Scientist: This site on putative ferric-chelate reductase 1 from Folsomia candida mixes greasy and aromatic side chains with charged residues and loop backbone. How can a nanobody cover the nonpolar parts without burying polar groups that have no partner?

The target sequence, possibly one domain of the protein, is: MRNRVVCLLIIVMNSGNRVHFADSFSVSVPATRSVCKSMKPGHDQYKPQASSSSPGNVTTDITQVRGGETVDVTIYARNGEKFKGFYIQARDEKGAPIGTFNENTYVKTHSCGGIKSNAAHHVNSEDKTKVQVSWTAPANYNGRVQILATIVQRFNTYWTGIKANAISVVG

The starting nanobody is: QVQLQESGGGLVQPGGSLRLSCAASGTDASVYNSGWYRQAPGKERELVASINAFGFTRYAESVEGRFTISRDNVKNTLYLQMNSLKPEDTAMYYCRDYDSGSWGQGTQVTVSS

Co-folded model of the target and the binder:
């Protein structure tokens, strides 16, 4: 049951003696050139954490697919870890985002370079341990695709360049 | 070329609420990576709250739990919901767009009995 107080003000508290409210607000991540290129949450204020310290990884269910077929992508936290945000692209061998992510309850998309739904991101900043989203390979594409993810724990703490095994797209 | 206009300030009693707005206009104006600052007489301007492109927020310790930053990307408007206001929240409040470096002209908030 949602708290009636949430309708008048938003209070999100995670620990200590604070009152905790959980709200389902849709996050709008803009498809700016900077976000689409860098996959970073902000302009130069904070550098990403070292990749070796990532609290999670990204994987896929399969690594070979035909054009127009779908791959399940999973972002997950290491045991005992959590993350609050994520941003995913599938990039071709030239680094361009390709294919289409499908929105679901936990995932929204936006369109980098005006190309429909080629990046996926969180819908809220609630703690997460696992998020799944499907990706559809471009039709008639032949080549390798790299799933890249950014994972966010808080405003100034994030990891970029998290990679799944490459996907071979055949025909 | 980004122009920022704050509004919503005023006089309020302790424990009251105000909602500040910051409308961005101009070429490629946005509030995606932006924040609220405040300056009381005789003090330095200090960060109150900020929000980044992924929608993550941070707050000054003195306002955490009482203030909420938000934005409406369609209206290019940044908001600050201020609840449980205290006399020490009295200040001129400014919005800033981090991408352009622009500041608004400010809106006065006065909290007194």
């Amino acid at each position: 049951m949602r708290n009636r107080v949430v309708c008048l003000l938003i209070i999100v508290m995670n620990s200590g003696n604070r009152v905790h409210f959980a709200d389902s607000f849709s996050v709008s991540v803009p498809a700016t050139r900077s976000v689409c290129k860098s996959m970073k949450p902000g302009h130069d204020q904070y550098k990403p954490q070292a990749s070796s310290s990532s609290p999670g990884n990204v994987t896929t269910d399969i690594t070979q697919v035909r054009g127009g077929e779908t791959v399940d992508v999973t972002i997950y936290a290491r045991n005992g870890e959590k993350f609050k945000g994520f941003y995913i692209q599938a990039r071709d061998e030239k680094g361009a985002p390709i294919g289409t992510f499908n929105e679901n309850t936990y995932v929204k998309t936006h369109s980098c370079g005006g190309i429909k739904s080629n990046a996926a991101h969180h819908v809220n900043s609630e703690d997460k341990t696992k998020v799944q989203v499907s990706w559809t390979a471009p039709a008639n594409y032949n080549g390798r695709v790299q799933i890249l993810a950014t994972i966010v724990q808080r405003f100034n703490t994030y990891w970029t360049g998290i990679k799944a095994n490459a996907i071979s797209v055949v025909g | 070329q980004v122009q920022l206009q704050e509004s919503g300030g005023g006089l309020v009693q302790p424990g009251g609420s105000l909602r500040l707005s910051c409308a961005a206009s101009g070429t490629d104006a946005s509030v995606y990576n932006s924040g609220w600052y405040r300056q009381a007489p005789g003090k330095e301007r200090e960060l109150v709250a900020s929000i980044n492109a992924f929608g993550f927020t941070r707050y000054a310790e003195s306002v955490e739990g009482r203030f909420t930053i938000s934005r409406d990307n369609v209206k290019n408007t940044l908001y600050l919901q201020m609840n449980s206001l205290k006399p020490e929240d009295t200040a001129m409040y400014y919005c800033r767009d981090y991408d352009s470096g622009s500041w608004g002209q400010g809106t006065q908030v006065t909290v007194s009995s």

Colleague: It has to match both shape and chemistry. Every structure and binding outcome here is a computer prediction, not a measurement. Numbering runs sequentially along each chain, with no antibody scheme. At the start, the interface rests on binder F54 in CDR2, which lies among target V35, K40, P41, Y87, H122, T150 and V152. Each candidate is built from and compared with the best design so far, the template.

Scientist: What does N52R in CDR2 do?

Colleague: It is strongly disfavored by the calculation. Binder N52 has no consistent target contact, and with arginine the nanobody cannot be placed reliably. A long, charged side chain may be hard to fit so near binder F54, but the contacts don't establish that.

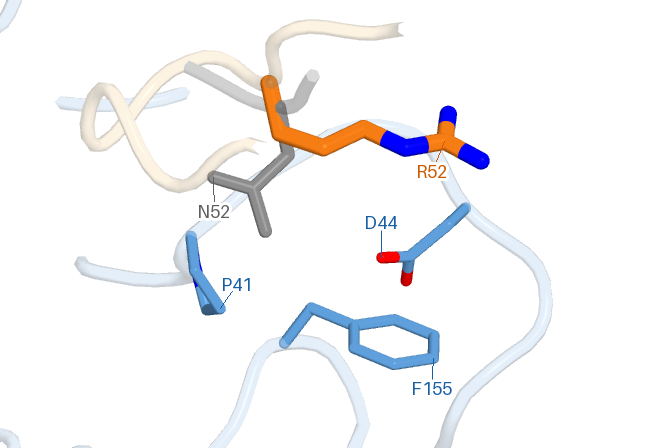
Binder N52R is shown with the old side chain in gray, the new one in orange, and target P41, D44 and F155 in blue. Here and below, any dashes link polar atoms that lie close in one sampled model; the description keeps to bonds found in a majority of the models.

Scientist: And N33L+F54W, in CDR1 and CDR2?

Colleague: The calculation heavily disfavors the pair. Binder N33 has no regular partner to lose, whereas F54 holds the interface, and no dependable binding mode remains. Tryptophan may be too large for that pocket, though the two substitutions can't be separated.

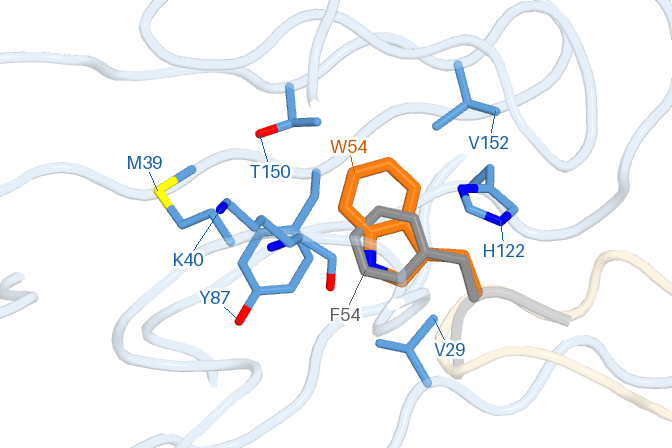
Binder F54W is shown among target V29, M39, K40, Y87, H122, T150 and V152.

Scientist: How does N52I fare?

Colleague: It too is sharply disfavored. Isoleucine replaces an amide that makes no lasting contact, yet the complex becomes uncertain. Since isoleucine is neutral, charge alone can't explain both results here. The loop may need a small, polar residue.

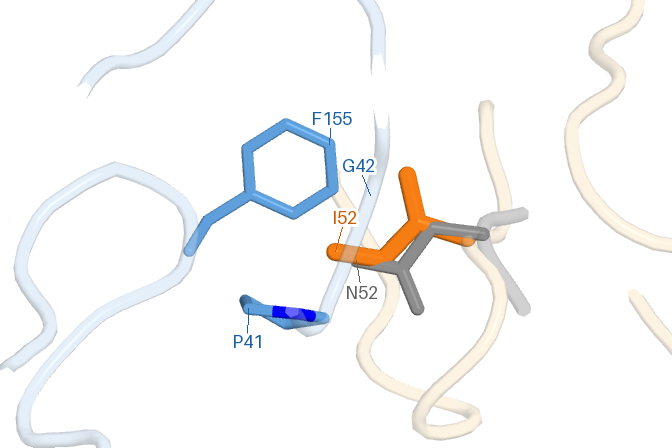
Binder N52I appears with target P41, G42 and F155.

Scientist: What about F54I?

Colleague: The calculation disfavors it by a wide margin, so the starting design is still the template. Phenylalanine fills the space lined by target P41, Y87 and H122, while isoleucine gives no credible placement. Hydrophobicity alone seems insufficient, and the ring's flat shape and reach probably matter.

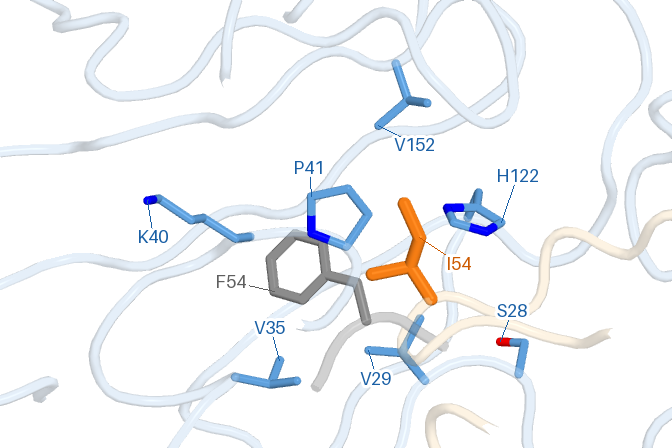
Binder F54I is drawn with target residues including V35, K40, P41, H122 and V152.

Scientist: What happens with F56L+Y98K, in CDR2 and CDR3?

Colleague: This candidate is favored by the calculation and becomes the template. Neither old ring has a steady contact. The nanobody now shifts, and its L56 rests against target S125, V152 and F155, while its K98 only grazes target D44 and F155. Binder N33 meets target G42 and hydrogen-bonds to D44, and binder S50 reaches target F155. Leucine plausibly suits that largely nonpolar patch, but the gain belongs to the pair.

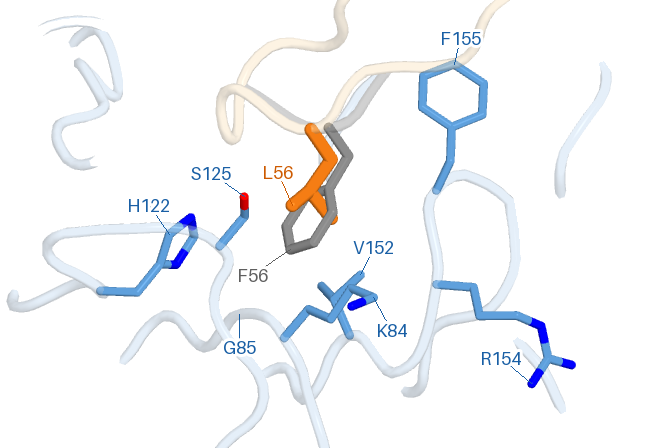
Binder F56L is shown with target residues including S125, V152, R154 and F155.

Scientist: From there, what does L56E do?

Colleague: It is strongly disfavored. Leucine's packing against target S125, V152 and F155 gives way to a complex with no reliable arrangement. Target K84 and R154 are nearby, but their positive charges probably can't repay the cost of stripping water from a carboxylate at a greasy surface.

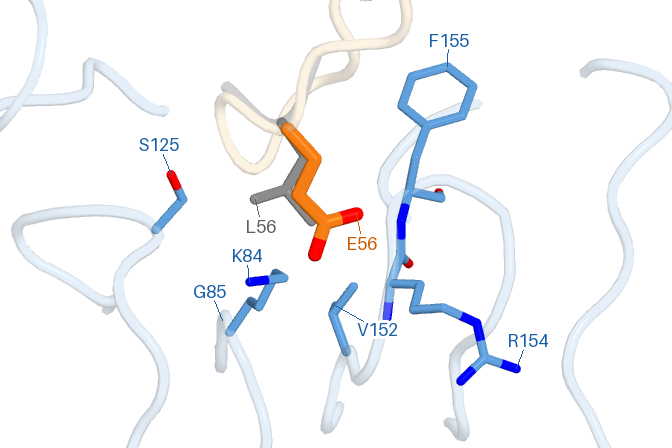
Binder L56E, laid onto the earlier design's pose, appears with target K84, G85, S125, V152, R154 and F155.

Scientist: And S50N+D99T, again in CDR2 and CDR3?

Colleague: The calculation greatly disfavors them. Binder position 50 still touches target F155, but T99 merely leans on target H43, where D99 hydrogen-bonds to the backbone. The nanobody moves, its N33 loses target G42 and D44, and its L56 leaves target S125. The lost backbone bond may contribute, though neither substitution is isolated.

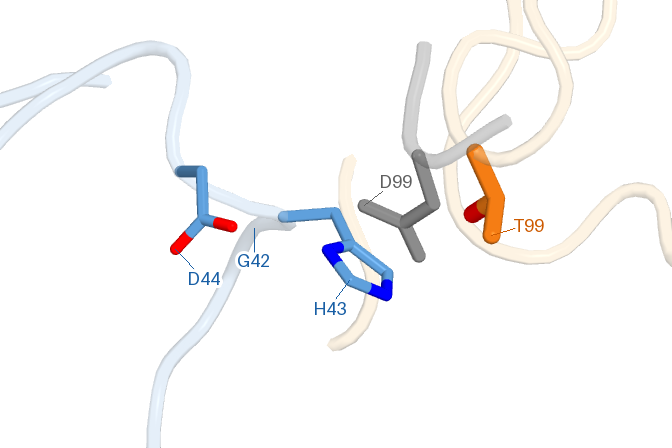
Binder D99T is shown beside target G42, H43 and D44.

Scientist: How about N52L?

Colleague: That is heavily disfavored by the calculation. In this template binder N52 nestles against target P41 and F155, whereas leucine ends up at target N124 and S125 as the nanobody repositions. Binder Y32 gains target H43, but binder N33 and S50 lose their partners. Leucine resembles asparagine in shape, which suggests that the polar amide matters.

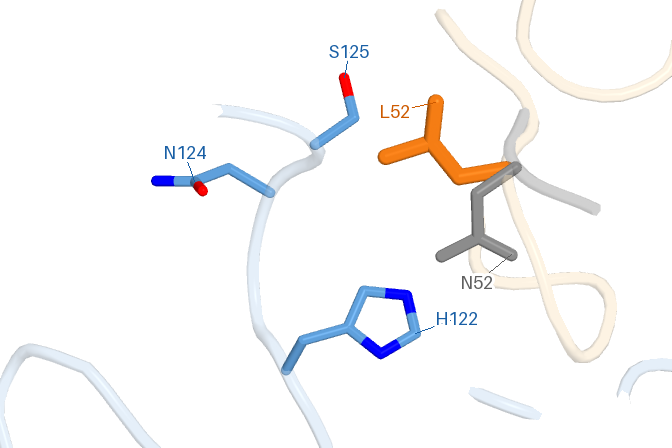
Binder N52L is shown with target H122, N124 and S125, with the old binder laid onto the new pose.

Scientist: What comes of Y32D+G55V, in CDR1 and CDR2?

Colleague: The calculation favors the pair, and both substitutions enter the template. Binder D32 keeps tyrosine's contacts with target P30 and T32 and adds a hydrogen bond to that threonine. Binder V55 sits against target V27, which glycine hardly reaches. In the binder framework, N73 takes over from R71 in bonding to the backbone of target S28, and also meets P30. Binder D99 gains packing with target H43, while binder S50 loses target F155. Both the new bond and the added nonpolar surface could help.

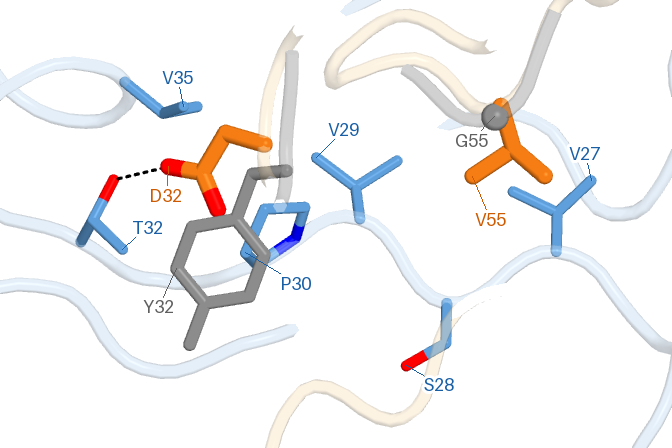
Binder Y32D+G55V is drawn with target V27, S28, V29, P30, T32 and V35.

Scientist: What does R58N in CDR2 do?

Colleague: It is about neutral in the calculation, so the template keeps R58. Either side chain lies against target F155, suggesting that this contact doesn't need arginine's charge or length.

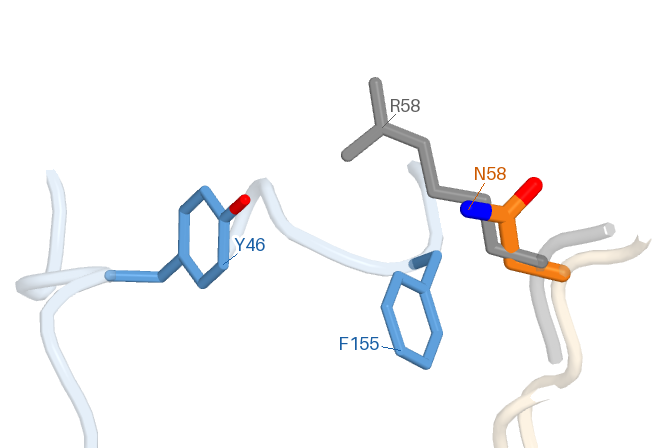
Binder R58N appears with target Y46 and F155.

Scientist: And V31I in CDR1?

Colleague: It is favored and carried forward. Neither valine nor isoleucine consistently touches the target. Elsewhere, binder N52 trades a hydrogen bond to target N156 for one to the backbone of target F155. An indirect effect on the loops is possible, but the contacts don't clearly explain the gain.

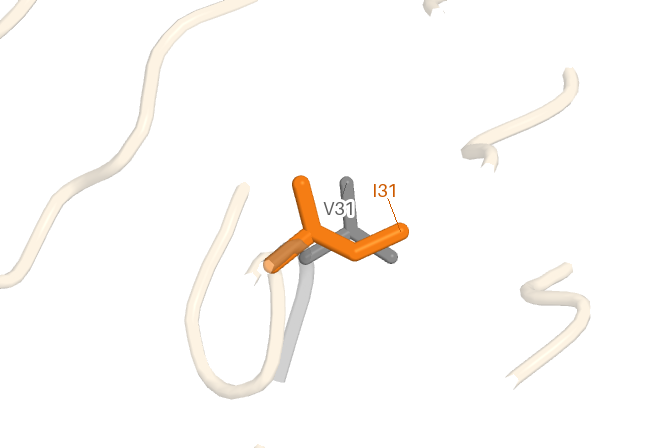
Binder V31I is shown with no target residue close enough to draw.

Scientist: How does N33K fare?

Colleague: The calculation sharply disfavors it. Binder N33 touches target G42 and hydrogen-bonds to D44. Lysine touches target G42 and H43 but bonds to target S34 instead of that aspartate. The nanobody shifts, and its R58 and K98 gain bonds to target Y46 and Q45, respectively, while its V55 leaves target V29 and its D99 loses the bond to H43's backbone. Lysine may be too long to preserve the arrangement, however attractive a nearby opposite charge looks.

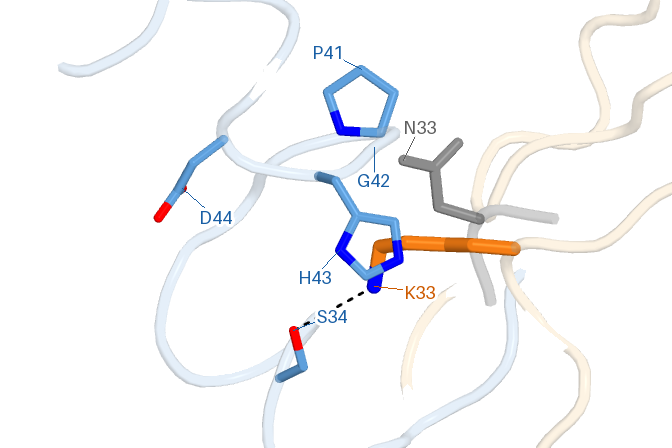
Binder N33K is drawn with target S34, P41, G42, H43 and D44.

Scientist: What about N52Y?

Colleague: Tyrosine is strongly disfavored. Binder N52 fits against target P41 and F155 and bonds to the latter's backbone, whereas the candidate has no trustworthy placement. Together with arginine, isoleucine and leucine, this points to a position needing both compactness and polarity.

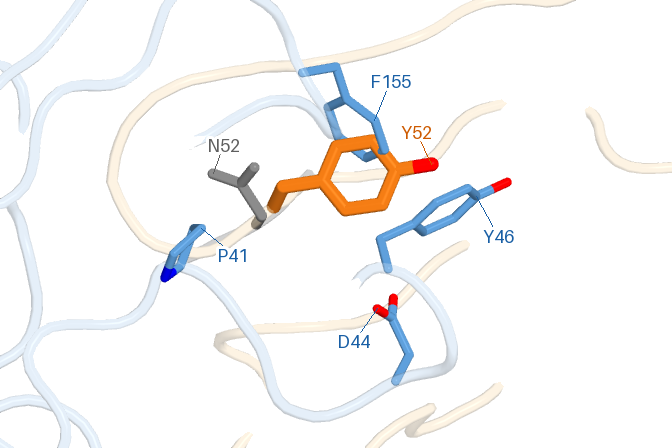
Binder N52Y, laid onto the earlier design's pose, appears with target P41, D44, Y46 and F155.

Scientist: What happens with D32Y+V55G?

Colleague: This return to the starting residues is disfavored by the calculation. Binder Y32 still touches target P30 and T32 but lacks the hydrogen bond. Glycine only brushes target V27, where valine covers V27 and V29. Binder R71 again replaces N73 at the backbone of target S28, and N73 loses target P30. That supports keeping binder D32 and V55 without telling us which matters more.

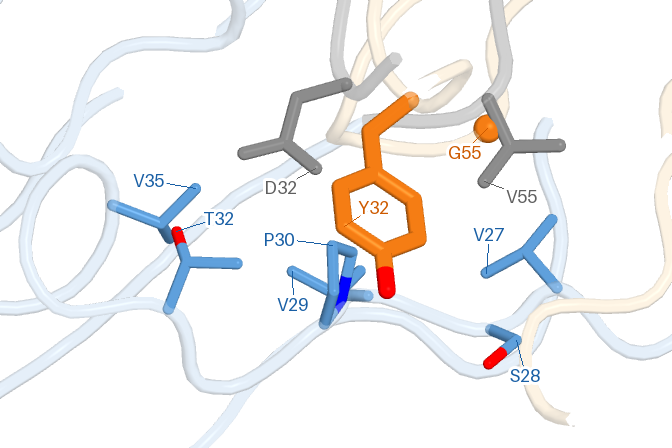
Binder D32Y+V55G is shown with target V27, S28, V29, P30, T32 and V35.

Scientist: And S50L+F54Y, both in CDR2?

Colleague: They are disfavored by a large margin. In the current template, binder S50 is back against target F155, and binder F54 fills its pocket, with a backbone hydrogen bond to target H122. The candidate yields no dependable complex. Tyrosine's hydroxyl may be buried without a partner, or leucine may crowd its neighbors, and either could account for the result.

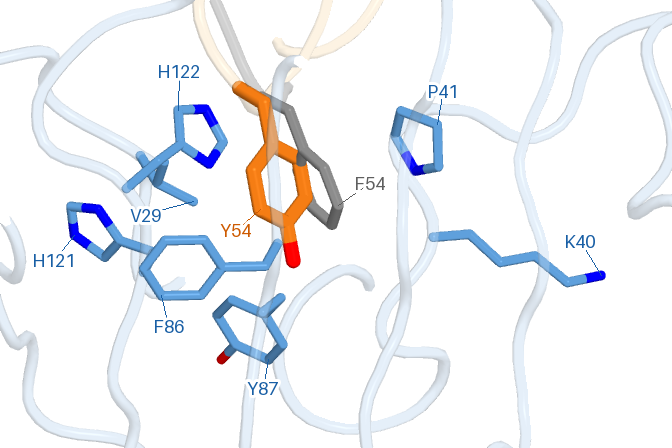
Binder F54Y, laid onto the earlier design's pose, is drawn with target V29, K40, P41, F86, Y87, H121 and H122.

Scientist: What does N33P+L56F do?

Colleague: The calculation heavily disfavors it. Binder F56 keeps leucine's contacts with target V152 and F155 and adds K84, G85, S125 and R154, while binder R58 bonds to target Y46. But proline loses asparagine's hold on target G42 and D44, and neighboring binder D32 lets go of target P30 and T32. Proline may distort CDR1, though its effect isn't isolated. Broader contact at one position doesn't ensure a better interface.

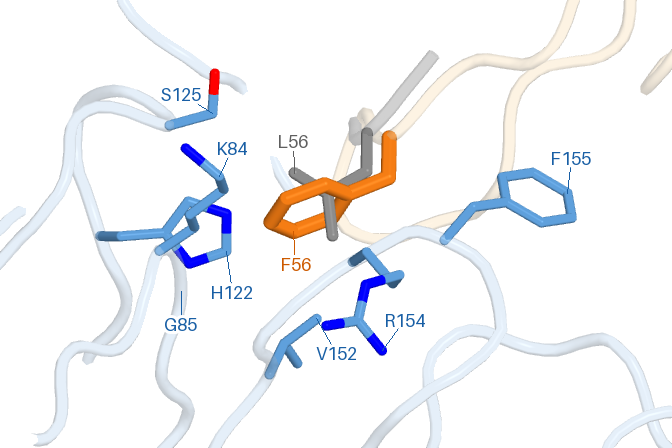
Binder L56F appears with target K84, G85, H122, S125, V152, R154 and F155.

Scientist: Which design is best overall?

Colleague: The template carrying V31I+Y32D+G55V+F56L+Y98K. The calculation favors it greatly over the start and predicts its interface with confidence.

Its sequence is: QVQLQESGGGLVQPGGSLRLSCAASGTDASIDNSGWYRQAPGKERELVASINAFVLTRYAESVEGRFTISRDNVKNTLYLQMNSLKPEDTAMYYCRDKDSGSWGQGTQVTVSS

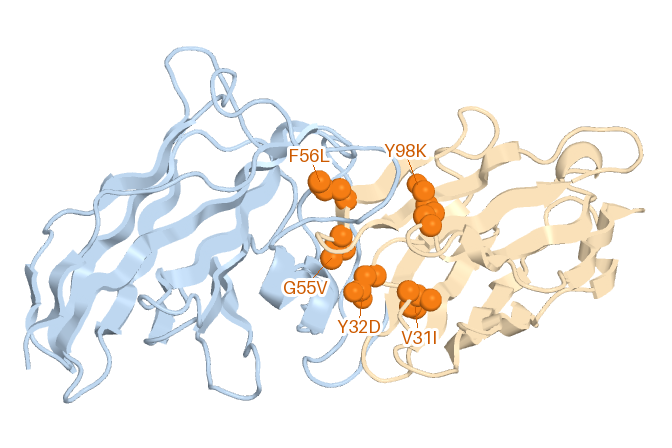
The whole final complex shows the target in pale blue, the binder in pale orange, and side chains that differ from the start as orange spheres.

Scientist: So what does this target want from a binder?

Colleague: The predictions favor a nonpolar CDR2 core. Binder F54 sits among target V29, K40, P41, Y87, H122, T150 and V152, flanked by binder V55 on target V27 and V29 and binder L56 on target V152 and F155. Binder A53 adds a bond between its backbone and that of target P41.

Around this core they favor short polar side chains that make hydrogen bonds: binder D32 to target T32, N33 to target D44, N73 to target S28, and N52 and D99 to the backbones of target F155 and H43. In the binder, position 58 accepts arginine or asparagine, and I31 is preferred without steady contact.

They argue against bulky or greasy replacements for binder N52, isoleucine at 54, glutamate at 56 and lysine at 33. Tryptophan or tyrosine at 54 and proline at 33 also look risky, though each is seen only alongside another substitution.